Biochemist: The target is a DUF1257 domain-containing protein from Candidatus Methanodesulfokores washburnensis: MMSHFSTIKIKIKNPNIDLLKNTVNRIAQETGGQIVEEIRDANYNTLIQGRDFVIGFTNDTFYRGVGIRIDENGEVRLVGDFWRVSQEGIEKFKQLLVQRYASEAMKYSLMKLGYKVQEQKVQNKIVIHAMEVM

The starting nanobody, numbered sequentially rather than by an antibody scheme, is: QVQLQESGGGLVQAGGSLRLSCAASGSNLDESIVTWYRQAPGKQREWVATMLLGGIELYASSVEGRFTLSRDNAKNTVYLQMNSLKPEDTAVYYCNLLWKRREYWGQGTQVTVSS

Backbone model:
Amino acid sequence: MMSHFSTIKIKIKNPNIDLLKNTVNRIAQETGGQIVEEIRDANYNTLIQGRDFVIGFTNDTFYRGVGIRIDENGEVRLVGDFWRVSQEGIEKFKQLLVQRYASEAMKYSLMKLGYKVQEQKVQNKIVIHAMEVM
Amino acid sequence: QVQLQESGGGLVQAGGSLRLSCAASGSNLDESIVTWYRQAPGKQREWVATMLLGGIELYASSVEGRFTLSRDNAKNTVYLQMNSLKPEDTAVYYCNLLWKRREYWGQGTQVTVSS
Repeated sequence: MMSHFSTIKIKIKNPNIDLLKNTVNRIAQETGGQIVEEIRDANYNTLIQGRDFVIGFTNDTFYRGVGIRIDENGEVRLVGDFWRVSQEGIEKFKQLLVQRYASEAMKYSLMKLGYKVQEQKVQNKIVIHAMEVM
Repeated sequence: QVQLQESGGGLVQAGGSLRLSCAASGSNLDESIVTWYRQAPGKQREWVATMLLGGIELYASSVEGRFTLSRDNAKNTVYLQMNSLKPEDTAVYYCNLLWKRREYWGQGTQVTVSS
């Protein structure tokens, strides 16, 4: 039985898993999506949360679902059946994931150092303001 | 007293590798955010990579997959391993340390990549 699953590399390596999962969960919610524990292709093949991906969701763009996998070498990949998912939709999600993860990781570290952190979205960038906590 | 010393720069052919060091005496890397910047002549300073708390690593898209951060706590030193170097990577590389709410800068180390 032939699998219709694809993988797509994301420019994130050796991520903090909890921060990455929280980032993906936020994106799913913002796009009207639902977290899923299984992702299927057209041929009865199934990807399972915890075995094949660390977090996954469906939304209008990823109607058959998209899972986030971290390979043994620390590479982050999208996995799923992306038939009829537009290249634009895929690229938009890739860029959003990288941007949001970097923002969350920076905020996390600054807050751990005792800064009060304020985030501002400017066009396609997130600007982070850090101030000393008095 | 905190002092930063960058080293490891030099002349290398395209496709080659260099490892930069940022030795941070008088500080504690476990409580620090360490950032590499670079600046080519006539250009604005460009963010390269940041080592956050807990070993979290962030990279500029232009260097991701080619550059790798690491550290040696015994030497209180952060490293930037630069592989697959391109002429576009030619710049003075600066180490920046954020520790105890103060920012510290090194003097920079020159990296020159010839074609």

Where do they meet?

Structural biologist: Mainly along a target helix. The binder's CDR2 lays Leu52, Leu53, Ile56 and Leu58 along the target's Ala102 to Leu113, with Ile56 also reaching the target's loop residue Asn16. Ile33 of CDR1 meets the helix's far end, and Leu98 and Arg101 of CDR3 meet the target's strand residue Tyr115. Every structure and effect on binding here comes from computation, not experiment.

Biochemist: I only have budget for variants that improve binding. Does Ile56→Thr + Leu98→Phe qualify?

Structural biologist: It doesn't; predicted binding goes down, and no reliable pose emerges. Threonine puts a hydroxyl where Ile56 lay against the target's Asn16 and Tyr108, and phenylalanine adds bulk beside its Tyr115. Either could be responsible.

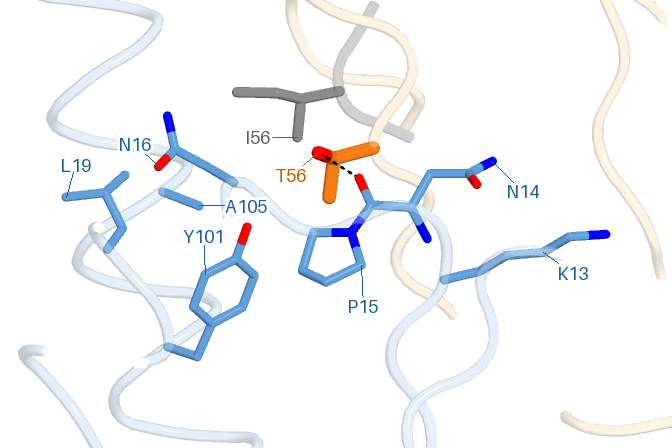
Ile56→Thr near the target's Asn16, Tyr101 and Ala105, with the old side chain gray, the new one orange and target residues blue. Each close-up shows one of several predicted models, with close polar atoms joined by dashes; the discussion ignores those that don't recur across predictions.

Biochemist: Give me a call on Leu53→Gln + Leu58→Ile + Leu98→Met + Arg101→Lys: keep, cut, or indifferent?

Structural biologist: Cut; predicted binding worsens sharply, with no dependable pose. Three replacements are conservative, while glutamine makes a greasy contact with the target's Ser109, Lys112 and Leu113 polar. That is a suspect, but it isn't isolated.

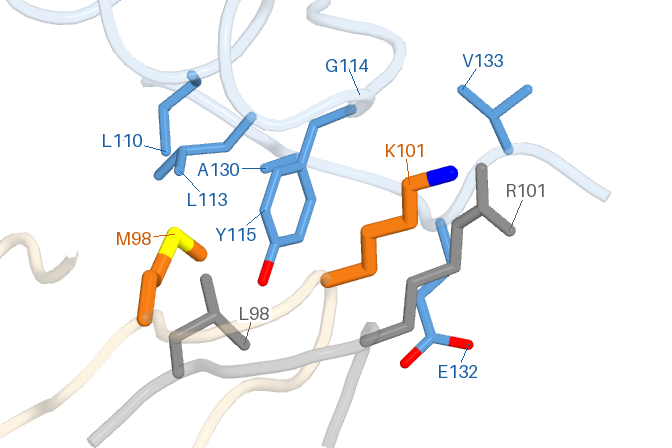
Arg101→Lys and Leu98→Met near the target's Leu113, Tyr115 and Glu132.

Biochemist: Is the Leu53→Ile variant worse at binding than the running best?

Structural biologist: No, it's predicted to be better, and becomes the running best. Like leucine, isoleucine rests on the target's Ser109, Lys112 and Leu113, with a backbone hydrogen bond to Ser109. Its branching may fit more snugly here, but the unchanged contacts don't explain the gain.

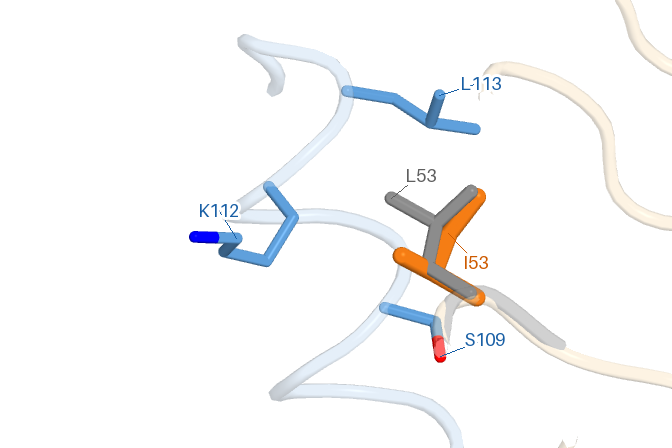
Leu53→Ile beside the target's Ser109, Lys112 and Leu113.

Biochemist: Does Gly54→Leu + Ile56→Val earn a place in my budget?

Structural biologist: It doesn't; computed binding is flat. Glycine made no lasting contact, whereas Leu54 takes over the target's Asn16 and Tyr108 from position 56, and Val56 settles on its Tyr101 and Ala105. Meanwhile the binder's Arg101 loses its hydrogen bond to the target's Gly114 and its contact with Glu132, perhaps cancelling any benefit.

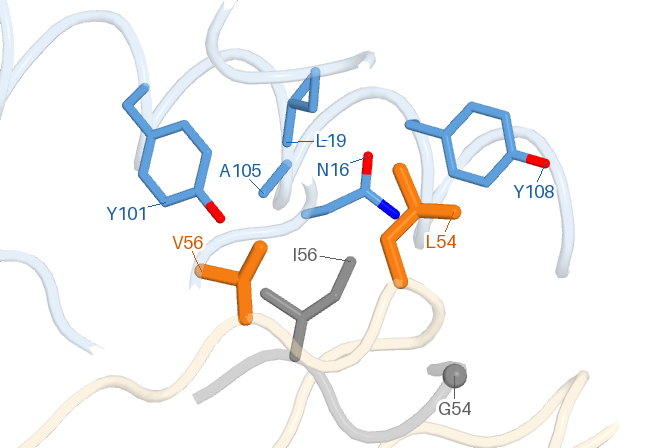
Ile56→Val and Gly54→Leu among the target's Asn16, Tyr101, Ala105 and Tyr108.

Biochemist: Keep, cut, or indifferent on Ile33→Val + Leu58→Phe?

Structural biologist: Cut; modelled binding is much weaker and the placement uncertain. Valine may fall short of the target's Leu113, which Ile33 touches, or phenylalanine may crowd its Tyr101 and Ala102, where Leu58 sits. Staying hydrophobic seems insufficient.

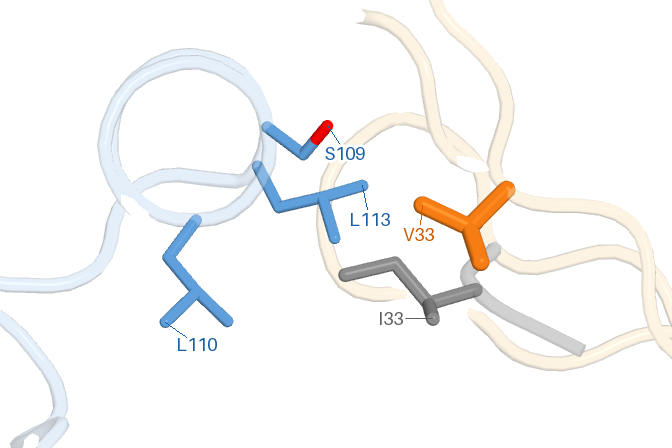
Ile33→Val near the target's Ser109, Leu110 and Leu113.

Biochemist: Is Leu52→His + Ile56→Glu worse than the running best?

Structural biologist: Yes, far worse in the prediction, with no trustworthy pose. Leu52 covers the target's Ala105, Met106 and Ser109, and Ile56 its Asn16 and Tyr108. Burying a polar ring and a carboxylate there probably costs too much lost hydration.

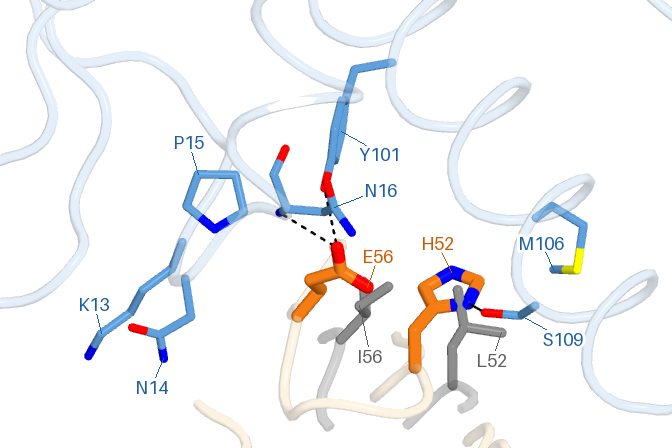
Ile56→Glu and Leu52→His near the target's Asn16, Tyr101, Met106 and Ser109.

Biochemist: Does Ile33→Trp + Ile56→Lys + Leu58→Ile + Arg101→Gly qualify as an improvement?

Structural biologist: It doesn't; predicted binding drops steeply, leaving no clear pose. Glycine removes the side chain lying on the target's Tyr115 and Glu132, while the helix-facing positions gain bulk, charge and different branching. I can't divide the blame.

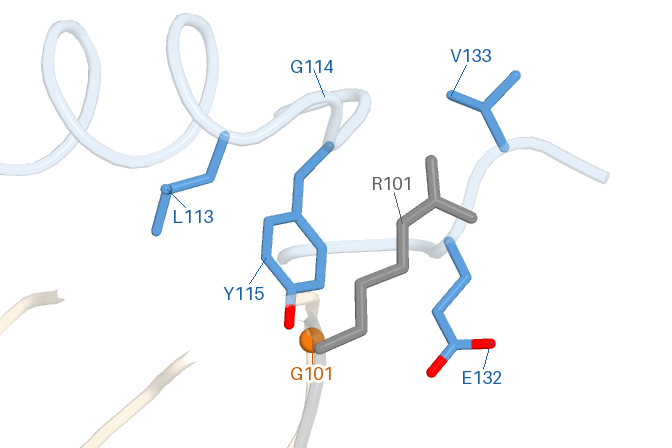
Arg101→Gly near the target's Gly114, Tyr115 and Glu132, with the variant laid onto the earlier design's pose.

Biochemist: What's your call on Glu31→Pro?

Structural biologist: Indifferent; predicted binding is flat, so Glu31 stays. Glutamate only grazes the target's Leu113, whereas proline's nonpolar ring sits against it. The binder's Leu98 and Arg101 also gain contacts around the target's Gly114 and Tyr115, yet these bring no clear benefit.

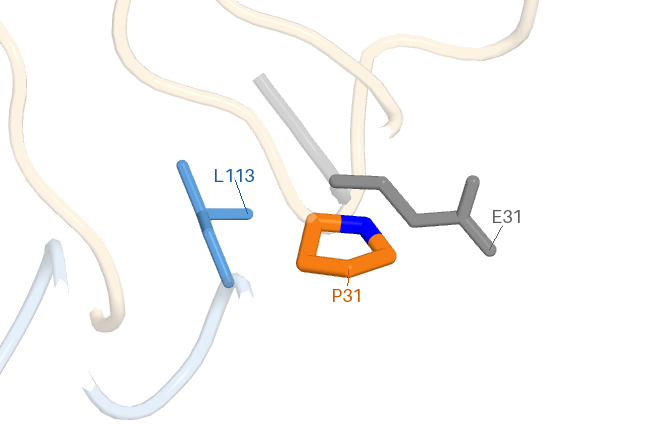
Glu31→Pro beside the target's Leu113.

Biochemist: Does Glu57→Asp bind worse than the running best?

Structural biologist: Yes, it's predicted to be worse. Glu57 just brushes the target's Lys13 and Asn14, and the shorter aspartate holds no contact. The pose shifts and the binder's Ile56 leaves the target's Tyr108, so the cost may be indirect.

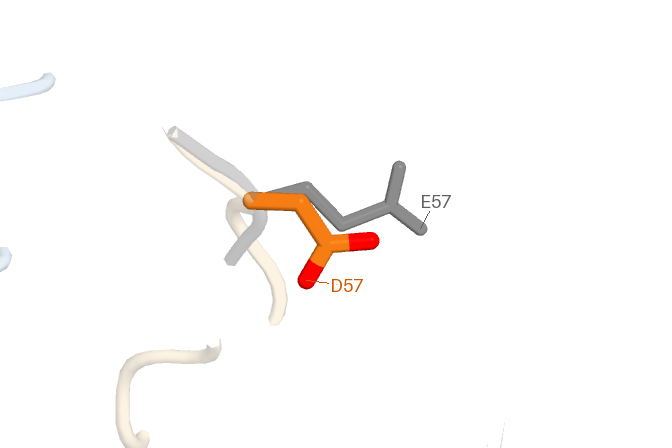
Glu57→Asp, with the old binder laid onto the new pose and no target residue close enough to draw.

Biochemist: Is Ile33→Arg + Leu52→Val + Ile56→Val + Arg101→Gly worth my budget?

Structural biologist: It isn't; computed binding falls a long way, without a credible pose. Arginine brings charge to the target's Leu113, the valines offer its helix less surface, and glycine gives up the side-chain contact with its Tyr115. Several losses may add up.

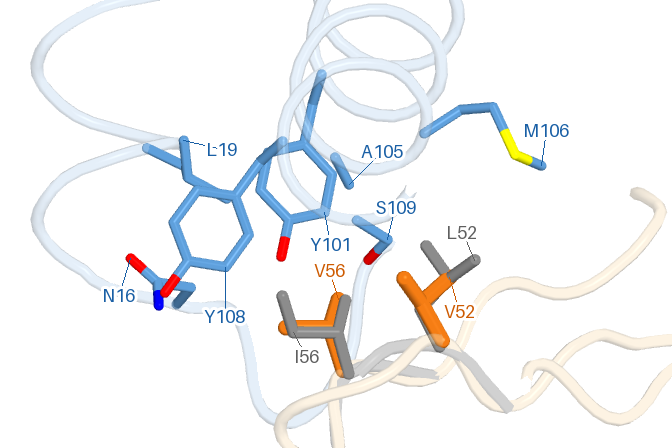
Ile56→Val and Leu52→Val near the target's Ala105, Met106 and Tyr108, with the variant laid onto the earlier design's pose.

Biochemist: Keep, cut, or indifferent on Glu57→Gly?

Structural biologist: Cut; modelled binding worsens. The faint contact with the target's Lys13 and Asn14 goes, and the binder's Ile56 trades the target's Tyr108 for Ala105. Aspartate lost Tyr108 too, suggesting that position 57 helps set how its neighbor sits.

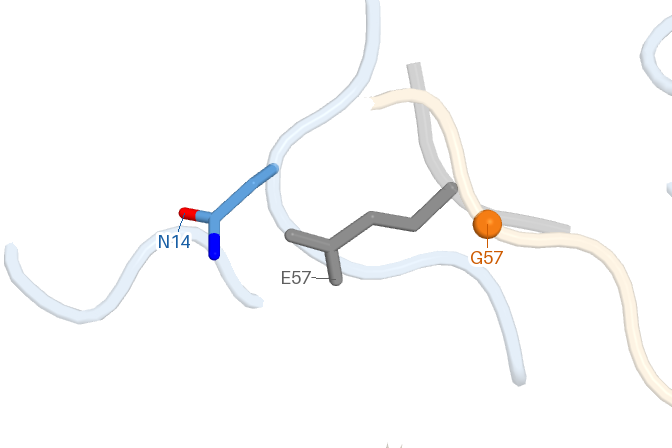
Glu57→Gly near the target's Asn14.

Biochemist: Is Glu31→Pro + Arg101→Gln worse than the running best?

Structural biologist: No, it's predicted to be better, and both replacements carry forward. Pro31 again meets the target's Leu113. Gln101 keeps arginine's contacts with the target's Tyr115 and Glu132 and its hydrogen bond to the Gly114 backbone, adding another to the Leu113 backbone. The binder's Ile56 also gains the target's Ala105. Proline alone was neutral, so glutamine probably makes the difference, at least alongside proline.

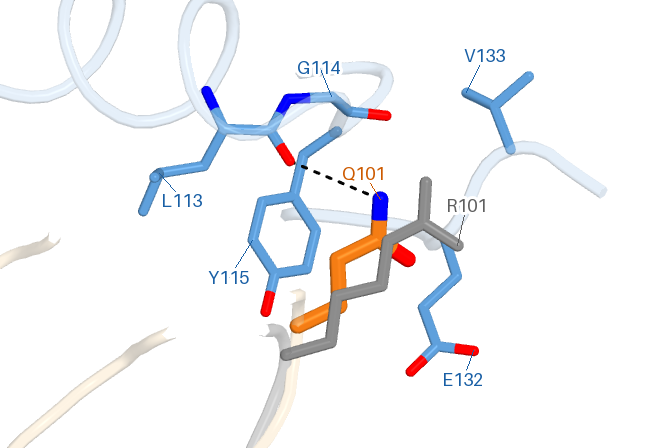
Arg101→Gln beside the target's Leu113, Gly114, Tyr115 and Glu132.

Biochemist: Does Ser32→Asn + Ile53→Asn + Leu58→Asp + Arg102→Leu make the budget?

Structural biologist: It doesn't; expected binding is far lower, and the pose is unresolved. The binder's Ser32 and Arg102 hardly reach the target. Likelier culprits are the polar groups replacing Ile53, against the target's Lys112 and Leu113, and Leu58, against its Ala102.

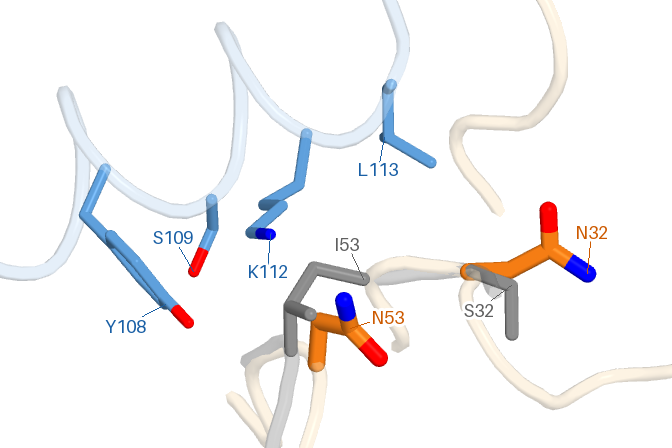
Ile53→Asn and Ser32→Asn near the target's Ser109, Lys112 and Leu113, with the variant laid onto the earlier design's pose.

Biochemist: Give me a call on Ser32→Thr + Ile33→Ser + Leu52→Val + Gln101→Asp.

Structural biologist: Cut; predicted binding worsens greatly, with no settled pose. Ser33 and Val52 shrink the nonpolar cover around the target's Ser109. Aspartate cannot donate a side-chain hydrogen bond to the target's backbone and may repel its Glu132. None is tested alone.

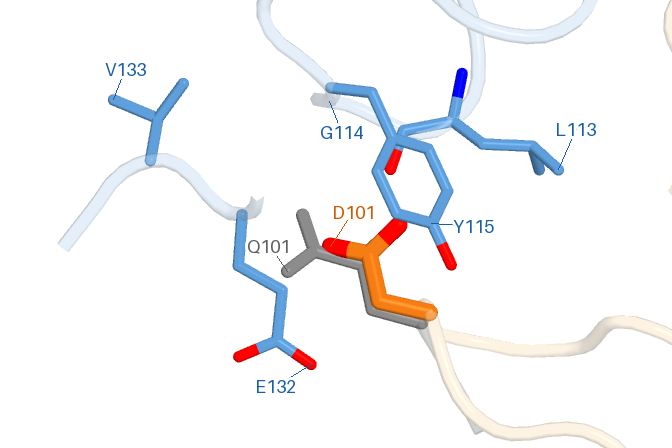
Gln101→Asp near the target's Gly114, Tyr115 and Glu132, with the variant laid onto the earlier design's pose.

Biochemist: Is Ile53→Leu + Gly54→Leu + Ile56→Val + Glu57→Pro worse than the running best?

Structural biologist: No, it's modelled as better, and becomes the running best. Leu53 keeps the target's Ser109 and Lys112 but trades Leu113 for Tyr108. Leu54, where glycine offered nothing, covers the target's Asn16, Leu19 and Tyr108, while Val56 lies on its Tyr101 and Ala105. Pro57 makes no lasting contact but may stiffen the loop.

The Leu54 and Val56 pair was neutral earlier, and isoleucine beat leucine at 53, so context seems to matter, and no single replacement gets the credit.

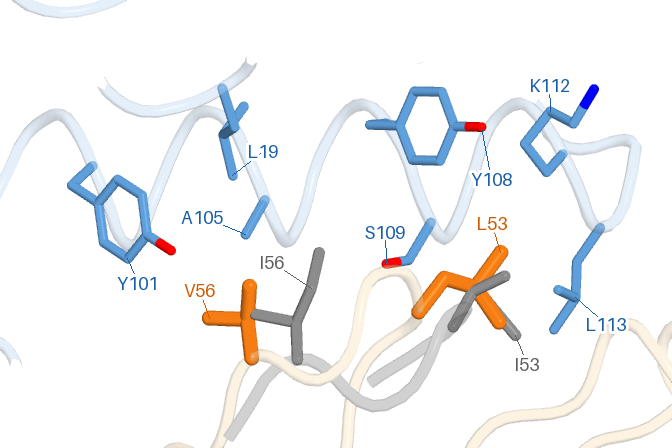
Ile53→Leu and Ile56→Val along the target's Tyr101, Ala105, Tyr108, Ser109 and Lys112.

Biochemist: Does Pro31→Asp + Ile33→Asn + Val56→Phe + Leu98→Trp qualify for my budget?

Structural biologist: It doesn't; computed binding plunges, and the binder can't be placed reliably. Two nonpolar contacts with the target's Leu113 turn polar, and large rings may crowd its Ala105 and Tyr115, where Val56 and Leu98 fit.

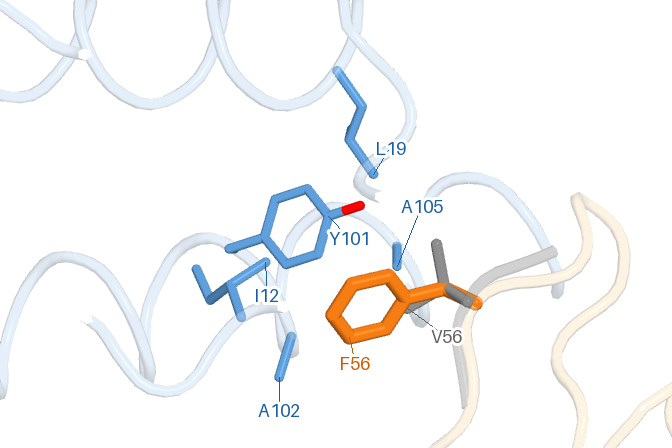
Val56→Phe near the target's Leu19, Tyr101 and Ala105, with the variant laid onto the earlier design's pose.

Biochemist: Keep, cut, or indifferent on Gln101→Lys?

Structural biologist: Indifferent; predicted binding is flat, so glutamine stays. Lysine likewise hydrogen-bonds to the target's Gly114 backbone and lies on Tyr115 and Glu132, now also resting against Gly114. A long hydrogen-bond donor seems to serve, with no evident bonus for positive charge.

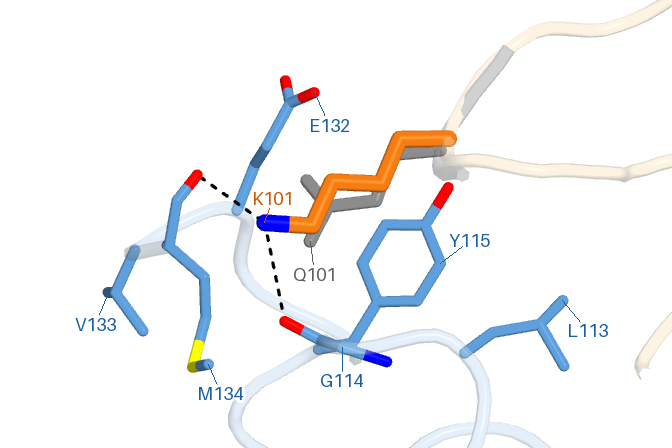
Gln101→Lys beside the target's Gly114, Tyr115 and Glu132.

Biochemist: Is Leu54→Thr + Leu58→Arg + Leu98→Ile + Gln101→Glu worse than the running best?

Structural biologist: Yes, much worse by prediction, with no convincing pose. Threonine offers less to the target's Leu19 and Tyr108, arginine brings charge to its Ala102, isoleucine reshapes the contact with its Tyr115, and glutamate puts an acid beside its Glu132. Any could contribute.

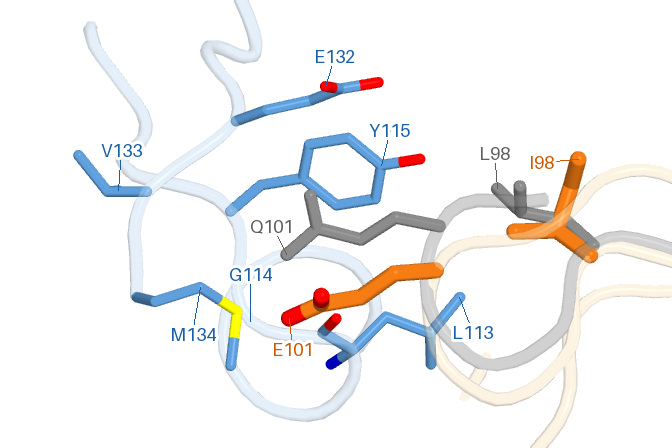
Gln101→Glu and Leu98→Ile near the target's Leu113, Tyr115 and Glu132, with the variant laid onto the earlier design's pose.

Biochemist: Which design comes out best overall?

Structural biologist: The one carrying Glu31→Pro + Gly54→Leu + Ile56→Val + Glu57→Pro + Arg101→Gln, with leucine restored at 53. It has a confidently modelled interface and is predicted to bind far better than the start: QVQLQESGGGLVQAGGSLRLSCAASGSNLDPSIVTWYRQAPGKQREWVATMLLLGVPLYASSVEGRFTLSRDNAKNTVYLQMNSLKPEDTAVYYCNLLWKQREYWGQGTQVTVSS

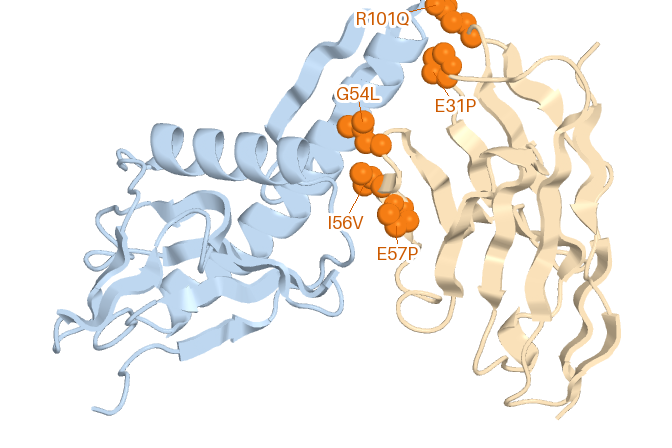
The whole final complex, with the target pale blue, the binder pale orange and side chains that differ from the start as orange spheres.

Biochemist: So what does this target want from a binder?

Structural biologist: The predictions favor aliphatic side chains along its helix. CDR2 supplies Leu52 on the target's Ala105, Met106 and Ser109, leucine or isoleucine at 53 with a backbone hydrogen bond to Ser109, Leu54 on Leu19 and Tyr108, Val56 on Tyr101 and Ala105, and Leu58 on Ala102. The binder's Pro31, Ile33 and Leu98 gather around the target's Leu113. Binder position 101 suits a long donor, such as glutamine or lysine, that reaches the target's Gly114 backbone and lies along Tyr115.

They disfavor polar, charged or bulky aromatic replacements at those aliphatic positions, and glycine or acids at binder position 101, though that evidence comes from combined replacements. Aspartate and glycine at binder position 57 are each unfavorable alone, so even a residue at the edge of the interface deserves care.